Tuning a nanobody against a bacterial mRNA interferase

The target is a bacterial mRNA interferase: MTPAVQHGGLYVADLSPRRGTEPGKPRPVLIIQTDLLNAVGHPSTWVLPCTTRMTGESLLRVLLPRGAAGNAADCEVMIDQSRAIDNRRLKRRLGTVPPRLLAEVKEKLRRLGDI

The starting binder is a 126-residue nanobody: QVQLVESGGGLVQPGGSLRLSCAASGFSSSDYSTLIMGWFRQAPGQGLEAVAAIIWSSGSAYYADSVKGRFTISRDNSKNTLYLQMNSLRAEDTAVYYCAAETLREYLSAGGSIYWGQGTLVTVSS

Backbone model:
Amino acid sequence: MTPAVQHGGLYVADLSPRRGTEPGKPRPVLIIQTDLLNAVGHPSTWVLPCTTRMTGESLLRVLLPRGAAGNAADCEVMIDQSRAIDNRRLKRRLGTVPPRLLAEVKEKLRRLGDI
Amino acid sequence: QVQLVESGGGLVQPGGSLRLSCAASGFSSSDYSTLIMGWFRQAPGQGLEAVAAIIWSSGSAYYADSVKGRFTISRDNSKNTLYLQMNSLRAEDTAVYYCAAETLREYLSAGGSIYWGQGTLVTVSS
Repeated sequence: MTPAVQHGGLYVADLSPRRGTEPGKPRPVLIIQTDLLNAVGHPSTWVLPCTTRMTGESLLRVLLPRGAAGNAADCEVMIDQSRAIDNRRLKRRLGTVPPRLLAEVKEKLRRLGDI
Repeated sequence: QVQLVESGGGLVQPGGSLRLSCAASGFSSSDYSTLIMGWFRQAPGQGLEAVAAIIWSSGSAYYADSVKGRFTISRDNSKNTLYLQMNSLRAEDTAVYYCAAETLREYLSAGGSIYWGQGTLVTVSS
């Protein structure tokens, strides 16, 4: 069952390619797609994955502290790893990224995309 | 500055048809490559409901389940106008209909701005 998709939400998603019969490893993703599309059931969603492999890098990463959006551990939102995924890969909602951190993510995306 | 002006609302009988228009102005030519527009509606005493959206550059359209097969969203590049063709109207379609627009640049701004029109009333009644 695909959860309702909302901008700024943190969700568990299957981003890994399958190997034979192995299931993909779930990962947190941040929804950066506009609710103009989410609200009408657009079948794919623009997301940023998160990683627990902490780099401390500030140009292409935003720190999401444990619990800030329902995430179980500190993680980094990966600004340079955006992708569109089929909504069926979204499994469950963890929470909502706080507005200040979401604004930081959006500013870094804007700068990376030279917008 | 961006302005959205809706027109075409009115009173119509159940089973009837109506076409809404939303004239857009103030977008730069480069804005159109990332422009998404849509229609939302609000019935008396209800929250805002998404109706349809269109990706301006491709014309790809998406619809809420409640209107699929009855409503068609479209746009005219030469007139910078968004349309909503509403067929087989029902009493539950009665609402104020709002045009909405967003570009990637506004979407990524700190405030996250959607442009809204002032709305046009559609009443479906016998």

The site centres on target I32 to P43, including the helical, nonpolar L36, L37, A39 and V40. It extends to target H7, W46, I115 and the helical K106, L109 and R110. Numbering runs sequentially along each chain, without an antibody scheme.

Nothing here is measured: every structure and outcome is a computed prediction. Each mutant is compared with the working design, meaning the best so far.

True or false: the A110P mutant is predicted to bind less tightly than the working design?

Result: False; predicted binding is roughly equal. Binder A110, in CDR3, has no lasting contact with the target, and proline only grazes target E107. The position seems to contribute little, and alanine stays.

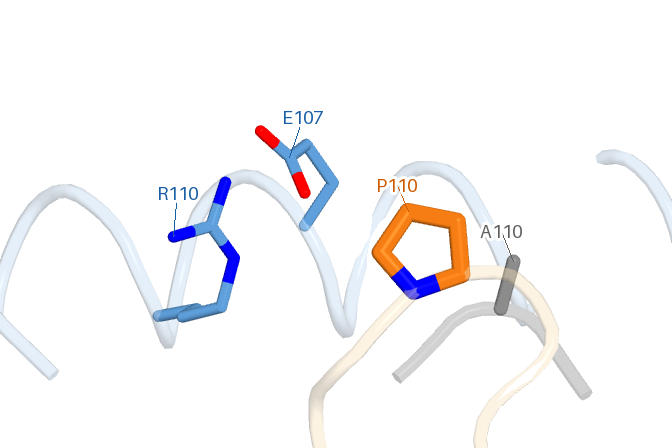
Binder swap A110P near target E107 and R110, with the old side chain gray, the new one orange and target residues blue. In every panel, a dashed line is a polar contact in that particular model; the text goes by what most predictions agree on, which may be fewer bonds.

Judge the L108D mutant: does predicted binding drop?

Result: Yes, it drops sharply in the model. Binder L108, in CDR3, rests against target L109 and R110, whereas the aspartate mutant cannot be placed reliably. A nearby arginine might seem to welcome an acid, but leucine probably supplies nonpolar contact that a short, charged side chain cannot. Leucine stays.

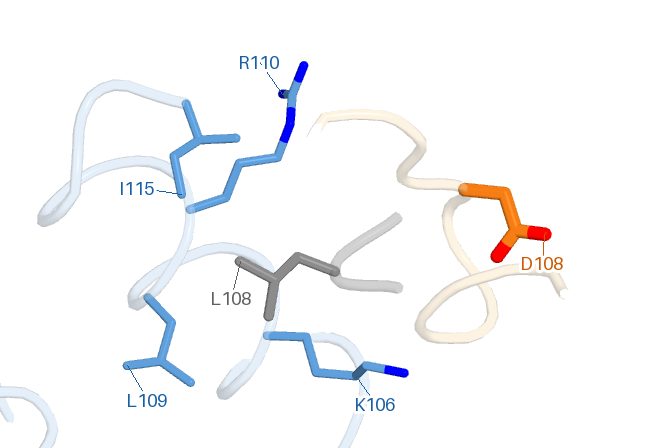
Binder swap L108D, laid onto the earlier design's pose, with target K106, L109, R110 and I115.

Would leaving I36W off the panel mean missing a better predicted binder?

Result: No; computed binding declines steeply, so the swap is dropped. Binder I36, in CDR1, nestles against target L36 and L37. With tryptophan, no dependable arrangement emerges. Its double ring is plausibly a poor fit for this spot.

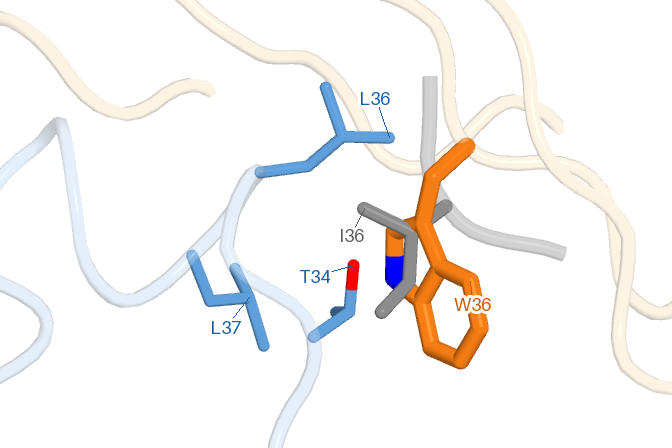
Binder swap I36W beside target T34, L36 and L37.

If the E102I mutant were made, would it be expected to lose grip?

Result: No, its predicted grip stays about the same. Binder E102, in CDR3, hydrogen-bonds to target T34. Isoleucine gives up that bond but leans on target T34 and L36, while binder I55 gains contact with target L37. The new packing may offset the lost bond. The working design keeps glutamate.

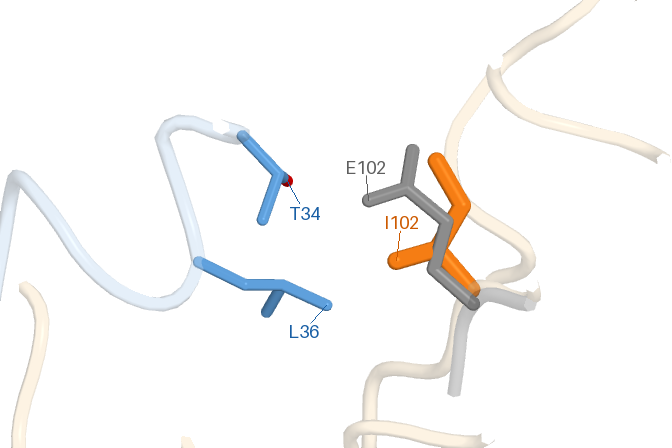
Binder swap E102I beside target T34 and L36.

True or false: the mutant combining I36L and L108T is predicted to bind less tightly?

Result: True, it is predicted to bind far less tightly. Binder I36 normally meets target L36 and L37, and binder L108 meets target L109 and R110; the mutant's placement is uncertain. Leucine branches differently from isoleucine, and threonine is shorter and more polar than leucine. Either swap or both could be responsible, and neither is kept.

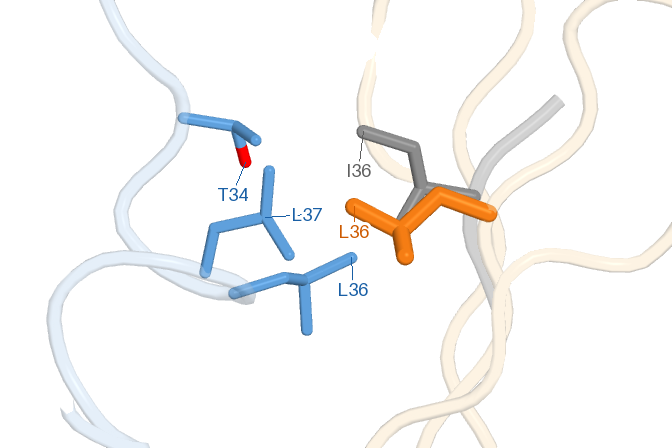
Binder swap I36L with target T34, L36 and L37.

Judge the mutant pairing A101G with L104I: does modelled binding fall?

Result: No, modelled binding holds steady. Both swaps lie in CDR3. Binder position 101 only skims target L36 either way, and isoleucine at 104 meets target I115 as leucine does. Binder Y62 gains contact with target L37, to no evident benefit. Neither swap is carried forward.

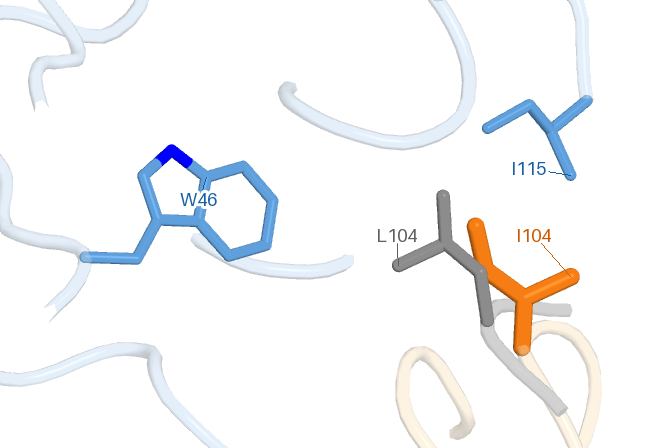
Binder swap L104I beside target W46 and I115.

Would skipping L108R mean missing a better predicted binder?

Result: No; predicted binding declines. Binder L108's fit against target L109 and R110 gives way to a complex too uncertain to read. Repulsion from target K106 and R110 is conceivable, but aspartate also fares badly here, so losing a nonpolar side chain is the simpler inference. Leucine remains.

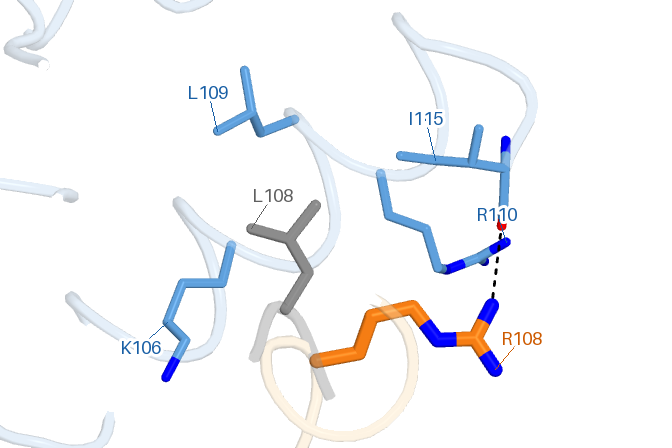
Binder swap L108R with target K106, L109, R110 and I115.

If the I36M mutant were made, would it lose grip on the target?

Result: Yes, its grip is expected to loosen. Binder I36 sits against target L36 and L37, but the methionine mutant has no reliable placement. Methionine is nonpolar too, so isoleucine's compact, branched shape probably matters. Isoleucine stays.

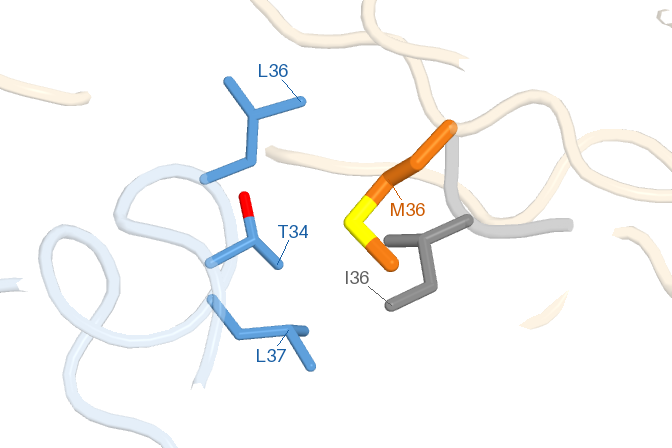
Binder swap I36M beside target T34, L36 and L37.

True or false: the I114F mutant is predicted to bind less tightly?

Result: False; it is predicted to bind more tightly. Binder I114, in CDR3, touches target L36, and phenylalanine covers both D35 and L36. Binder Y62 gains contact with target L37 but loses its contact with P43 and its hydrogen bond to H42, while binder Y107 loses its bond to target H7. The ring's broader coverage may outweigh those losses. I114F joins the working design.

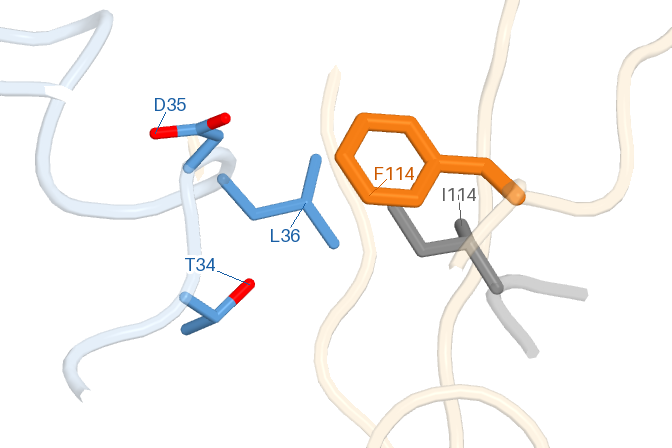
Binder swap I114F with target T34, D35 and L36.

Judge the Y107M mutant: does computed binding drop?

Result: No, computed binding climbs. Binder Y107, in CDR3, lies against target H7, I32, T34 and K106 and hydrogen-bonds to the backbone of I32. Methionine instead meets target Q33, T34 and W46, keeping the bond from its own backbone to K106. Binder L104 now reaches target W46, and binder L108 gains a backbone bond to target R110 while leaving K106. Binder A53 eases away from target V40. A smaller side chain may let the loop settle better. Y107M is kept.

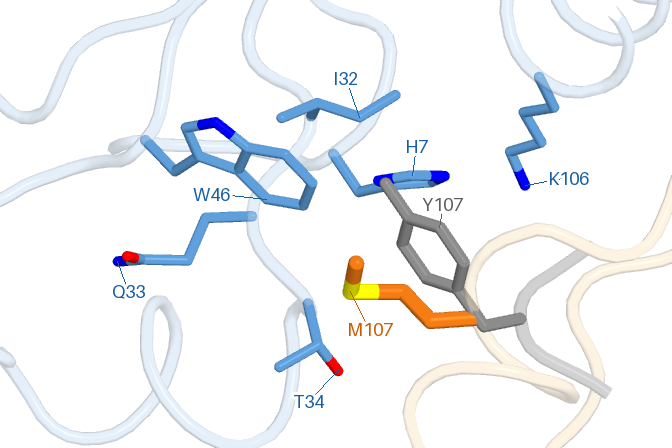
Binder swap Y107M among target H7, I32, Q33, T34, W46 and K106.

Would leaving A53L off the panel mean missing a better predicted binder?

Result: No; predicted binding falls sharply. Binder A53, in CDR2, only brushes target L36 and V40. Leucine presses on target L36, L37 and V40, while binder Y62 loses contact with L37. The added contacts do not explain the fall, though crowding is possible. Alanine stays.

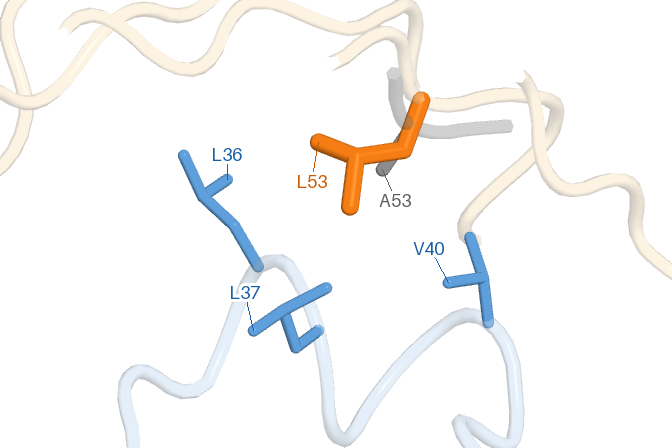
Binder swap A53L beside target L36, L37 and V40.

If the E102K mutant were made, would it lose grip?

Result: Yes, its predicted grip loosens greatly. Binder E102 hydrogen-bonds to target T34, and the lysine mutant cannot be positioned with confidence. Isoleucine earlier gave up that bond at no clear cost, so lysine's positive charge or length beside target L36 is the likelier problem. Glutamate stays.

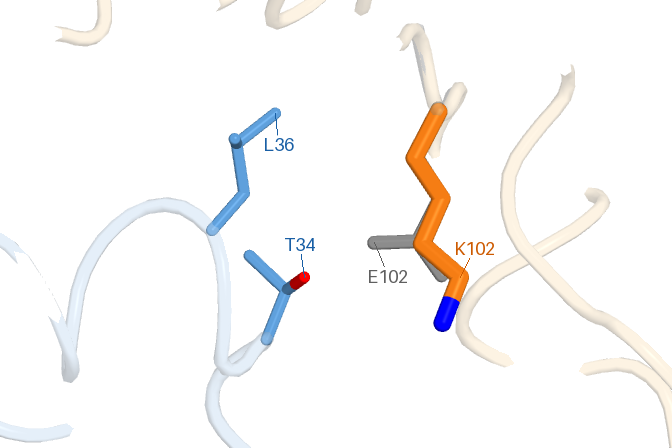
Binder swap E102K with target T34 and L36.

True or false: the Y62F mutant is predicted to bind less tightly?

Result: False; modelled binding is roughly equal. Binder Y62, in CDR2, lies against target L37, V40, H42 and P43. Phenylalanine keeps all but P43, and binder L104 loses contact with target W46. The hydroxyl appears dispensable, but with no gain, tyrosine remains.

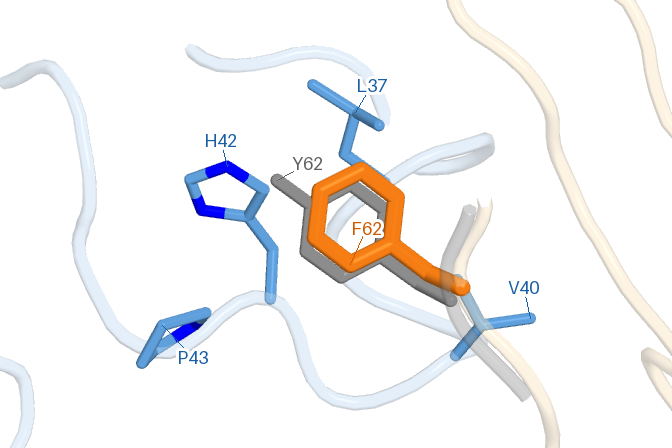
Binder swap Y62F beside target L37, V40, H42 and P43.

Judge the mutant combining S58D and M107H: does predicted binding drop?

Result: No, predicted binding climbs. Binder position 58, in CDR2, makes no lasting target contact before or after. At binder position 107, histidine trades methionine's contacts with target Q33 and W46 for H7, keeping T34 and the backbone bond to K106. It also restores tyrosine's hydrogen bond to the backbone of target I32, with a smaller ring. That may help, but neither swap is tested alone, so the gain belongs to the pair. Both are kept.

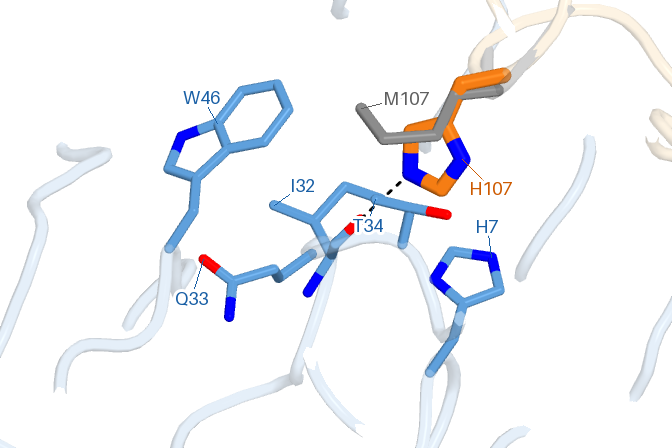
Binder swap M107H among target H7, I32, Q33, T34 and W46.

Would skipping A110P on this updated working design mean missing a better predicted binder?

Result: No, it is predicted to bind about the same. Alanine and proline alike only graze target R110, again suggesting a peripheral position. Alanine stays.

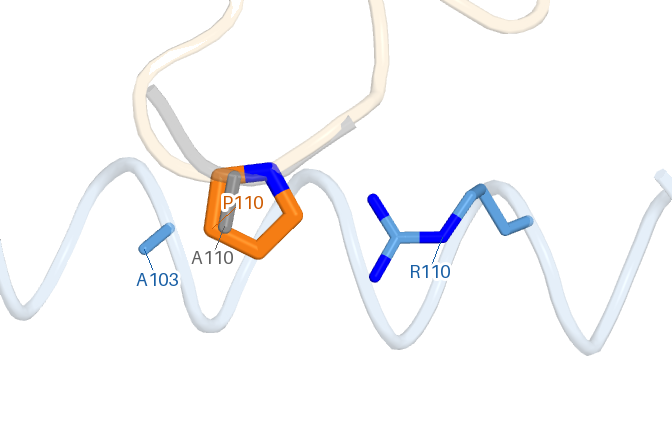
Binder swap A110P near target A103 and R110.

The best design carries S58D, Y107H and I114F. Its interface is confidently modelled, and it is predicted to bind far better than the start: QVQLVESGGGLVQPGGSLRLSCAASGFSSSDYSTLIMGWFRQAPGQGLEAVAAIIWSDGSAYYADSVKGRFTISRDNSKNTLYLQMNSLRAEDTAVYYCAAETLREHLSAGGSFYWGQGTLVTVSS

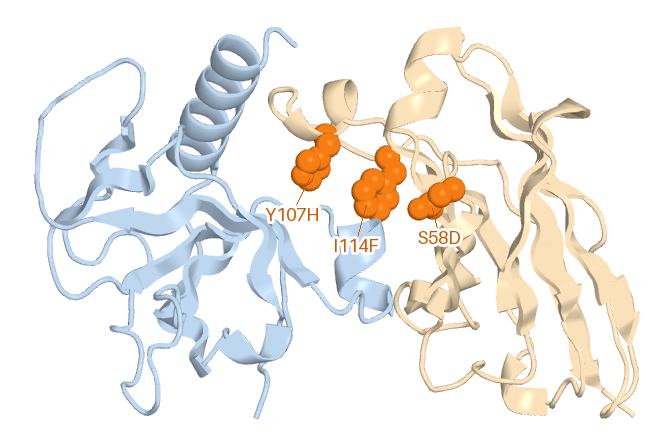
The final complex, with the target pale blue, the binder pale orange and the side chains that differ from the start as orange spheres.

The predictions favor a binder that covers target L36, L37, A39 and V40 with well-fitted nonpolar side chains. On the binder, that means isoleucine at 36, phenylalanine at 114 and a small residue at 53, alongside framework F40 and A50. Tyrosine or phenylalanine serves at 62.

In CDR3, they favor leucine at 108 against target L109 and R110, with binder R105 and either leucine or isoleucine at 104 against target I115. At 107, methionine improves on tyrosine, and histidine paired with binder D58 does better still. Binder position 102 accepts glutamate or isoleucine beside target T34. The predictions argue against either charge at binder position 108, lysine at 102, leucine at 53, and tryptophan or methionine at 36.